Redesigning a nanobody against a Mycoplasmatota dUTP diphosphatase

The surface this nanobody covers on its target, a dUTP diphosphatase from Mycoplasmatota, is made mostly of loops, with a few hydrophobic helix residues among them. Every structure and every effect on binding described here is a computed estimate, and none has been measured.

Target sequence: MNLTELFDMQKKLDKEIEKKCNTLNPKFTKKEMTLNRTIALMVEAGEFINEVQTFKYWKHNKLINKSNILEEFADLLHFYLTLAYENNVYPEFKPFINEYNDINVQFKELFISISNLMNNTTADNIRKSIEIALGSFVMLGYNYSELYQAYFFKNQKNYKRLYSDY

Starting nanobody: QVQLVESGGGSAQPGGSLRLSCAVSGSLFGVVAMGWFRQAPGKQRELVARIMRGIGSTNYADSVKGRFTISRDNGWNTVYLQSNSLKPEDSAVYYCNVQKYDGDLDDFVDYWGQGTQVTVSS

In silico complex, binder last:
Amino acid sequence: MNLTELFDMQKKLDKEIEKKCNTLNPKFTKKEMTLNRTIALMVEAGEFINEVQTFKYWKHNKLINKSNILEEFADLLHFYLTLAYENNVYPEFKPFINEYNDINVQFKELFISISNLMNNTTADNIRKSIEIALGSFVMLGYNYSELYQAYFFKNQKNYKRLYSDY
Amino acid sequence: QVQLVESGGGSAQPGGSLRLSCAVSGSLFGVVAMGWFRQAPGKQRELVARIMRGIGSTNYADSVKGRFTISRDNGWNTVYLQSNSLKPEDSAVYYCNVQKYDGDLDDFVDYWGQGTQVTVSS
Repeated sequence: MNLTELFDMQKKLDKEIEKKCNTLNPKFTKKEMTLNRTIALMVEAGEFINEVQTFKYWKHNKLINKSNILEEFADLLHFYLTLAYENNVYPEFKPFINEYNDINVQFKELFISISNLMNNTTADNIRKSIEIALGSFVMLGYNYSELYQAYFFKNQKNYKRLYSDY
Repeated sequence: QVQLVESGGGSAQPGGSLRLSCAVSGSLFGVVAMGWFRQAPGKQRELVARIMRGIGSTNYADSVKGRFTISRDNGWNTVYLQSNSLKPEDSAVYYCNVQKYDGDLDDFVDYWGQGTQVTVSS
């Protein structure tokens, strides 16, 4: 799965965010920004999993909203893309599916991978975590066209939010 | 590689019921969905019902909603279609389908059974 277009879209958005932050407040260090992004990544993974709802053993009637799942995955992908291009991760990925083909085992592996990259933010750990996240996405039966559309929609919302102070 | 064998087709009266079964063998690794399609003479193959493996959600063609129920065993080795309140327009060849993500192709691949005939007549 090639994410080159998404890397480029994220680079452009991050430049616009940096310009606005530099005119308003002092910037964080690179280390501080990396920590903040990895914390955000963990939170967004939880929000994505919360919309999929497969861990909610207590619910008999789960209202699945595909639009919400796609939106939360795009939020998660936003932070992955920034971490990836800043750490020179090559934008070609192989979605990873756990050996049990079980979505809740996949979500466990996703959380573990994010914890690992929080502790040691290397290109290899970022790649592994992205491939597990993409594995979750394809296990849900969603394709690249759906990934691109969800990211594009979220990217446009982020531009609107950036310029909506008026 | 996945192999699919349908059974349970046949003739029914209008308002009757049939239970279709599909035996699924081979590697289930990367299977994301299982379902039933149908094809009437001179028409294109259409989705009847699908069940998603990860979420467990179901999807039905509008023409069968409330009449047909898709289900599966715990191991995903058999998928079922309970077809109630049958109508003459339900007459078709019914195909079992498995959709699988293939990591080597980086794409989704569909597997099909040989089909089983369902005939609803007065």

Residues are numbered sequentially along each chain, not by an antibody scheme. The binder's CDR1 lies along the target's loop from Ile97 to Asn101, CDR2 reaches the target's Ile64 and Leu140, and CDR3 covers the target's Pro95, Val138 and Gly141 to Asn143. Each round makes one swap in the best design so far.

Round 1. The binder's Asp110, in CDR3, has no lasting contact with the target. What does swapping Asp110 to Asn do?

Result: The swap is predicted to be beneficial and is kept. Asn makes no lasting contact either, so contacts do not explain the gain, though losing a negative charge in an acidic CDR3 may help indirectly.

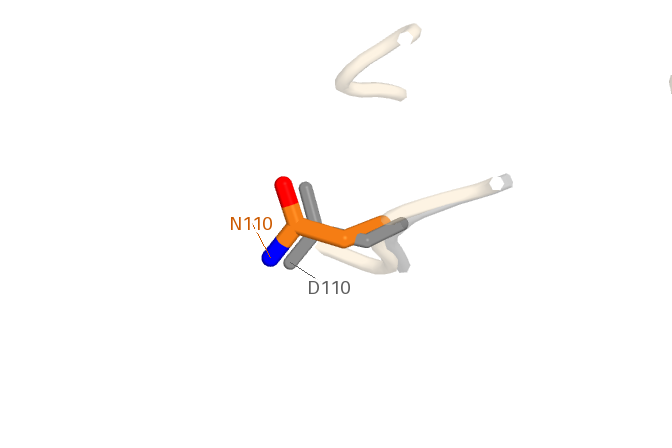
Asp110 to Asn, with the old side chain gray and the new one orange; target residues, blue in these close-ups, are too distant to appear here. Only one of the repeated predictions is pictured each time, with dashes for its possible hydrogen bonds; the text goes by what most predictions agree on, which may be fewer bonds.

Round 2. Phe108, in CDR3, rests against the target's Val138, Gly141, Tyr142 and Asn143. What follows from changing Phe108 to Ala?

Result: The swap is predicted to be strongly deleterious, and Phe stays. No reliable bound arrangement emerges, probably because a methyl group cannot cover the patch that the ring spans.

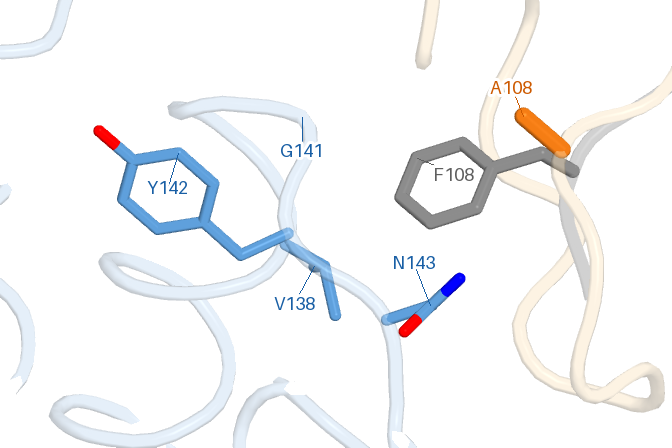
Phe108 to Ala, laid onto the earlier design's pose, with the target's Val138, Gly141, Tyr142 and Asn143.

Round 3. Gly54, in CDR2, only grazes the target's Thr54 and Ile103. How does the design respond to swapping Gly54 to Gln?

Result: The modelled interaction gets stronger, and Gln is carried forward. It hydrogen bonds to the backbone of the target's Asn101 and Ile103 and lies against Ile103 and Met139. The binder's Gly30, Val31 and Arg53 lose their contacts with Asn101, but filling the space with a side chain that can pair with backbone groups apparently outweighs this.

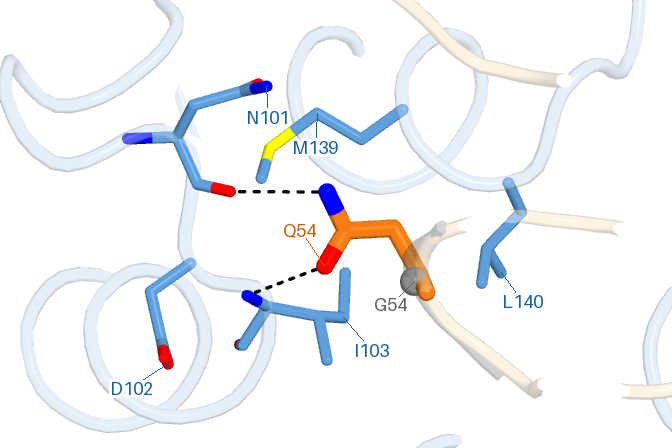
Gly54 to Gln, with the target's Asn101, Asp102, Ile103, Met139 and Leu140.

Round 4. Phe29, in CDR1, lies against the target's Ile97 and Glu99. What happens on changing Phe29 to Ile?

Result: The variant outperforms in silico and becomes the best design so far. Ile touches the same two residues, while the backbones of the binder's Gly30 and Val31 regain their hydrogen bonds to the target's Asn101, and the binder's Arg53 bonds to that residue's backbone. A smaller, branched side chain may let CDR1 settle more snugly.

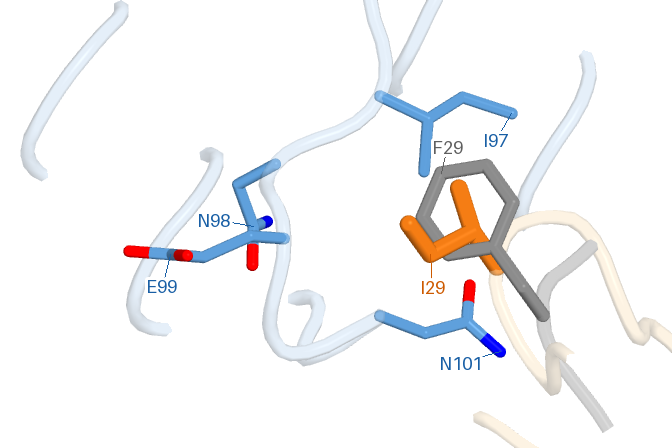
Phe29 to Ile, with the target's Ile97, Asn98, Glu99 and Asn101.

Round 5. Ile29 now sits against the target's Ile97 and Glu99. What about swapping Ile29 to Val?

Result: The change is predicted to be neutral, so Ile remains. Val reaches both partners, suggesting that Ile's extra carbon adds little.

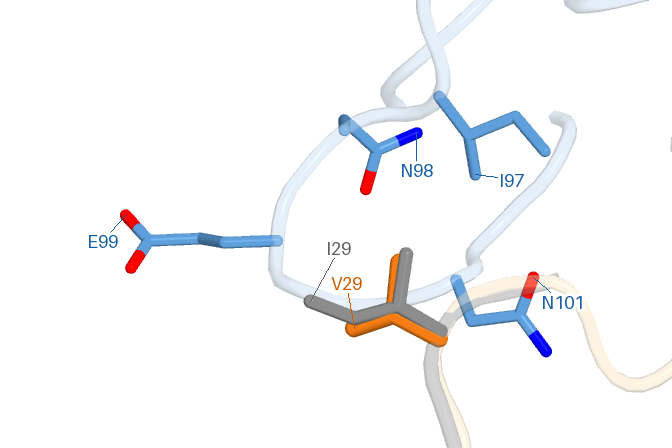
Ile29 to Val, with the target's Ile97, Asn98, Glu99 and Asn101.

Round 6. Phe108 covers the target's Val138 and Gly141 to Asn143. What comes of changing Phe108 to Gly?

Result: This is predicted to diminish binding sharply and is dropped. Gly has no lasting target contact, and the binder's Asp106 trades its hydrogen bond to the target's Met1 for contact with Tyr144. CDR1 loses contacts too. As with Ala, removing the ring seems to remove an anchor.

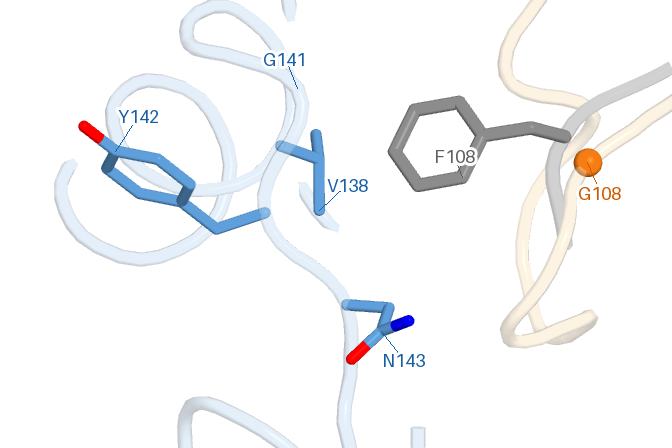
Phe108 to Gly, with the target's Val138, Gly141, Tyr142 and Asn143.

Round 7. The binder's Tyr101, in CDR3, leans on the target's Pro95 and Val138. How does swapping Tyr101 to Leu fare?

Result: The modelled interaction gets much weaker, so Tyr stays. Leu touches the target's Ile97 and Val138, leaving Pro95 to the binder's Leu105, and the binder's Ile29 loses both its partners. Hydrophobicity alone seems insufficient, perhaps because a flat ring fits better against proline.

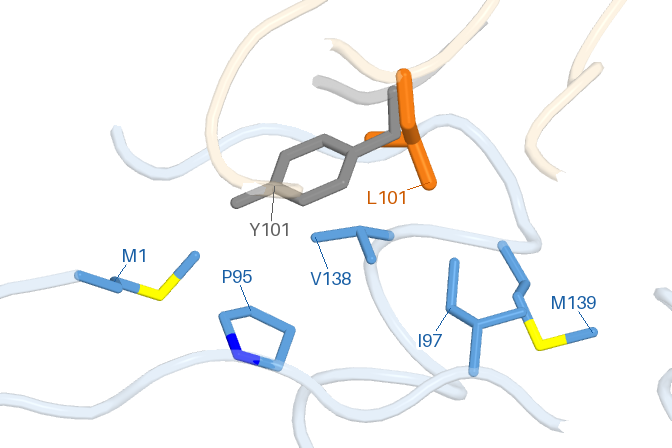
Tyr101 to Leu, with the target's Met1, Pro95, Ile97, Val138 and Met139.

Round 8. Ile55, in CDR2, contacts the target's Ile64 and Leu140. What is the effect of changing Ile55 to Leu?

Result: Predicted binding is about the same, and Ile is retained. Leu keeps the contact with Leu140 but not Ile64, so the latter may contribute little.

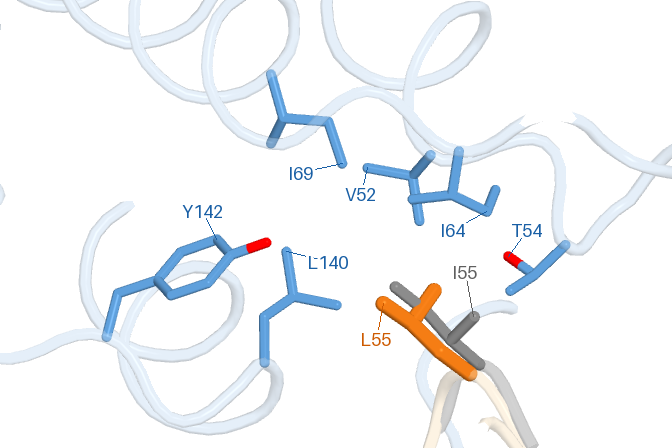
Ile55 to Leu, with nearby target residues including Ile64, Leu140 and Tyr142.

Round 9. The binder's Tyr101 spans the target's Pro95 and Val138. What does swapping Tyr101 to Lys bring?

Result: The variant underperforms badly in silico and is set aside. Lys touches only Val138, while the binder's Asp106 lets go of the target's Met1 and Gly30 loses its hydrogen bond. A flexible, charged chain is probably a poor match for this nonpolar spot.

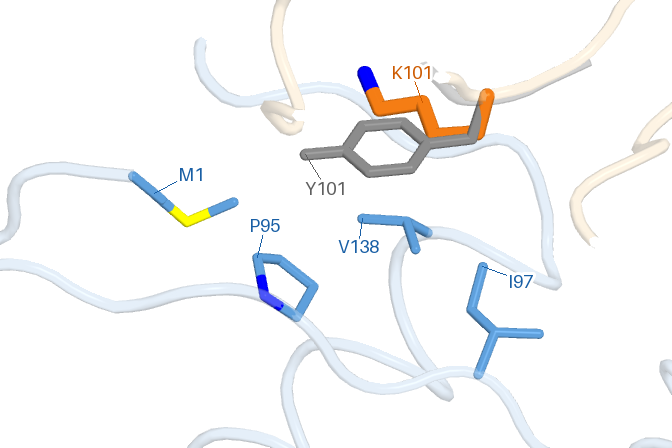
Tyr101 to Lys, with the target's Met1, Pro95, Ile97 and Val138.

Round 10. Val31, in CDR1, hydrogen bonds through its backbone to the target's Asn101. What happens with Val31 to Ile?

Result: The modelled interaction is essentially unchanged, and Val stays. The bond persists, as one might expect when a similar side chain hangs from the same backbone.

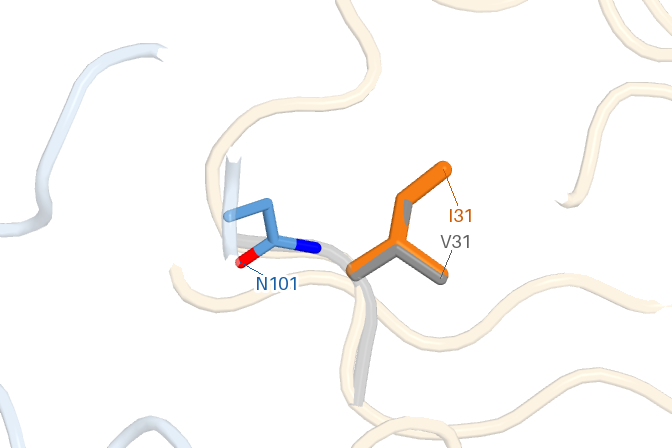
Val31 to Ile, with the target's Asn101.

Round 11. The ring of the binder's Tyr101 meets the target's Pro95 and Val138. What follows from swapping Tyr101 to His?

Result: A large loss of binding is predicted, and Tyr is kept. His touches Val138 and hydrogen bonds to its backbone but misses Pro95, and the binder's Ile29, Gly30 and Arg53 each lose a contact. The smaller, more polar ring apparently cannot bridge the site.

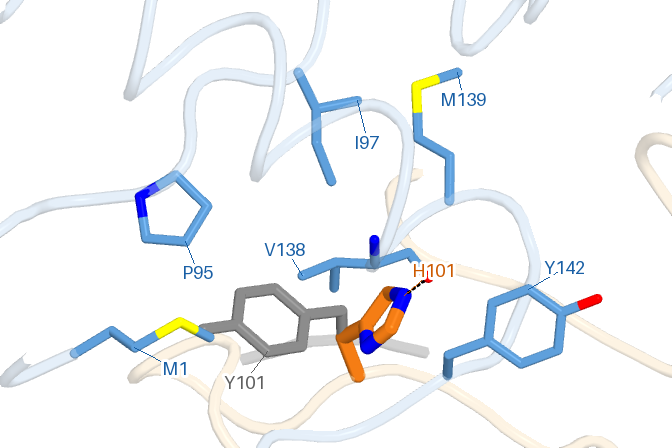
Tyr101 to His, with nearby target residues including Pro95, Ile97 and Val138.

Round 12. Leu28, in CDR1, makes a backbone hydrogen bond to the target's Asn101 in the best design so far. How does Leu28 to Arg compare?

Result: The two designs perform alike in silico, so Leu remains. Arg keeps the bond and adds no contact, which suggests that this side chain lies clear of the target.

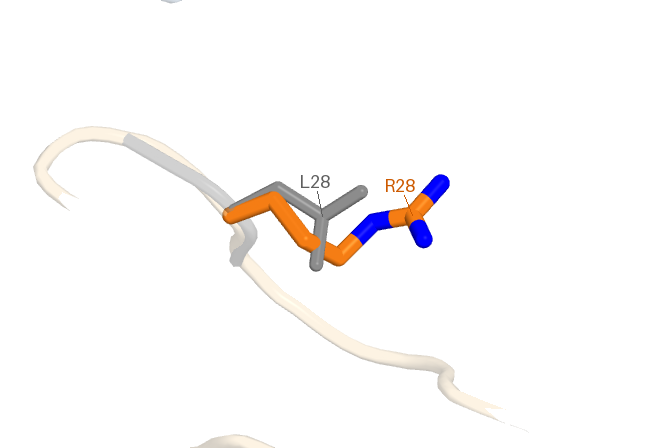
Leu28 to Arg, with no target residue near enough to be drawn.

Round 13. Gly30, in CDR1, also bonds through its backbone to the target's Asn101. What does changing Gly30 to Phe do?

Result: The swap is predicted to be highly deleterious and is discarded. Phe contacts the target's Ile97, but the backbone bond disappears, the binder's Ile29 loses Ile97, and Arg53 loses its bond to Asn101. The added bulk probably shifts the loop.

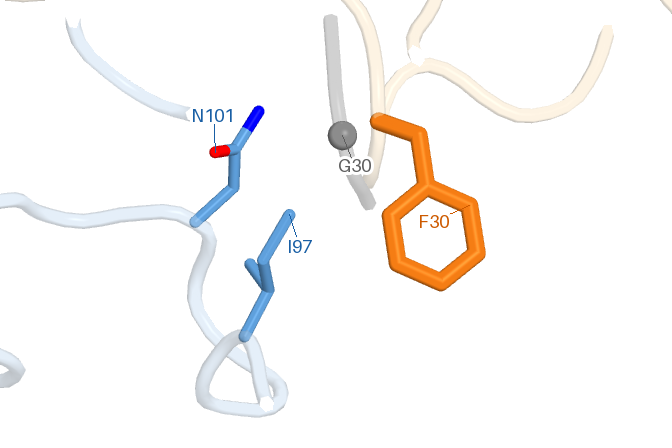
Gly30 to Phe, with the target's Ile97 and Asn101.

Round 14. Starting again from Gly30 and its bond to the target's Asn101, what comes of swapping Gly30 to Lys?

Result: Here the modelled interaction gets far weaker, and Gly stays. Lys also lies against the target's Ile97, the same two hydrogen bonds vanish, and the binder's Ile29 loses both partners. Two such different side chains acting alike suggest a lack of room, or a backbone shape that favors glycine.

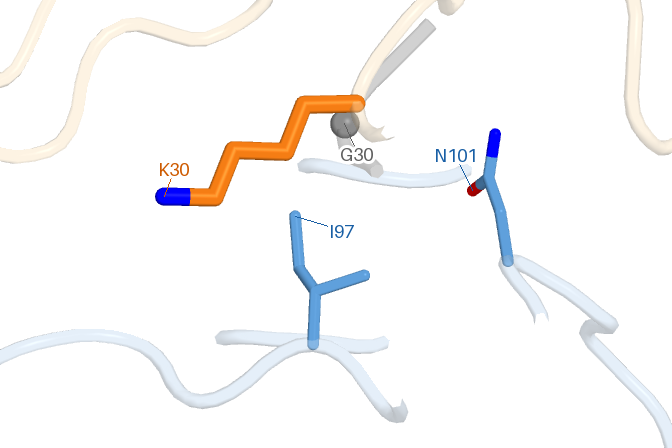
Gly30 to Lys, with the target's Ile97 and Asn101.

Round 15. Leu28 meets the target's Asn101 only through its backbone. What about changing Leu28 to Gln?

Result: The predicted effect is neutral, and Leu is retained. The backbone bond holds, again suggesting a tolerant position. The binder's Arg53 loses its bond to Asn101 at no evident cost.

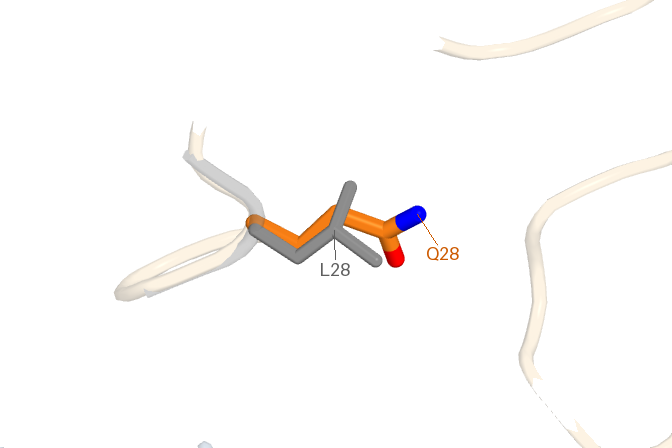
Leu28 to Gln, with no target residue near enough to be drawn.

Round 16. The binder's Tyr101 rests on the target's Pro95 and Val138. How does the design respond to Tyr101 to Asp?

Result: The swap is predicted to diminish binding greatly and is not kept. The complex cannot be modelled with confidence. Short, charged Asp likely offers neither the reach nor the nonpolar surface of Tyr.

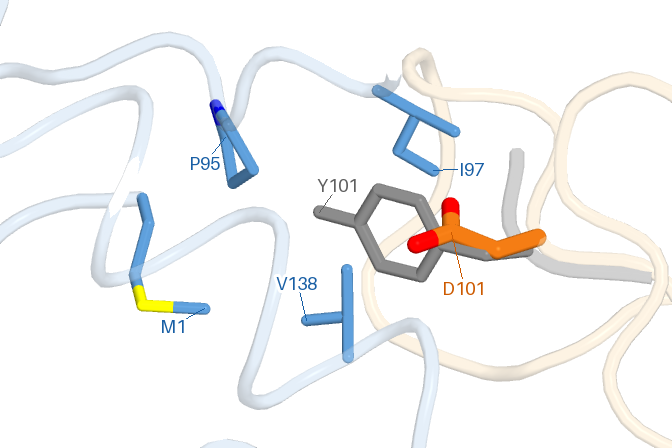
Tyr101 to Asp, laid onto the earlier design's pose, with the target's Met1, Pro95, Ile97 and Val138.

Round 17. The binder's Gln54 now hydrogen bonds to the target's Asn101 side chain and the backbone of Asn101 and Ile103, and touches Ile103 and Met139. What happens on swapping Gln54 to Phe?

Result: The variant underperforms by a wide margin in silico, so Gln stays. Phe touches Asn101, Ile103 and Met139 but makes none of those hydrogen bonds, and the binder's Ile29 and Val31 lose their contacts. Filling this space seems to help only if the side chain fits and can satisfy the polar groups.

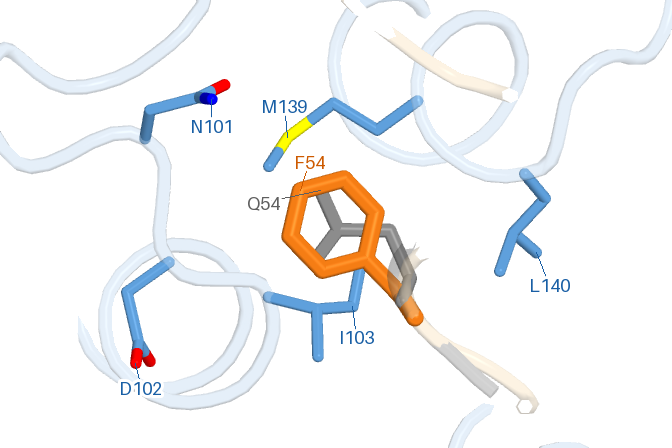
Gln54 to Phe, with the target's Asn101, Asp102, Ile103, Met139 and Leu140.

The best design overall combines Asp110 to Asn, Gly54 to Gln and Phe29 to Ile. It far outperforms the starting nanobody in silico, and its interface is modelled with confidence.

Final nanobody: QVQLVESGGGSAQPGGSLRLSCAVSGSLIGVVAMGWFRQAPGKQRELVARIMRQIGSTNYADSVKGRFTISRDNGWNTVYLQSNSLKPEDSAVYYCNVQKYDGDLDDFVNYWGQGTQVTVSS

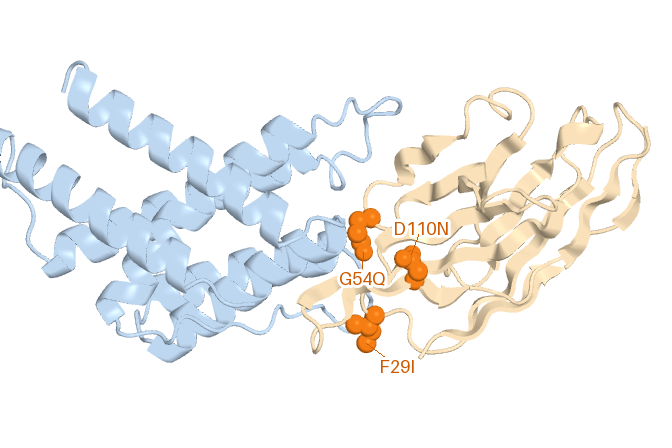
The final complex, with the target pale blue, the binder pale orange and the side chains that differ from the start as orange spheres.

For this target, the predictions favor two large aromatic anchors in the binder's CDR3: Tyr101 across the target's Pro95 and Val138, and Phe108 over Val138 and Gly141 to Asn143. They also favor hydrogen bonds around the target's Asn101, supplied by the CDR1 backbone and by Gln at binder position 54, which also reaches Ile103. Binder position 29 does best with Ile or Val against the target's Ile97 and Glu99, and position 30 with Gly.

Elsewhere on the binder, Asn is preferred to Asp at 110 for reasons that remain unclear, Ile and Leu serve equally at 55, and positions 28 and 31 tolerate the swaps tried. The changes to avoid, by these predictions, are shrinking either aromatic anchor, putting a charge in place of Tyr101, adding a large side chain at 30, and replacing the amide at 54 with a nonpolar ring.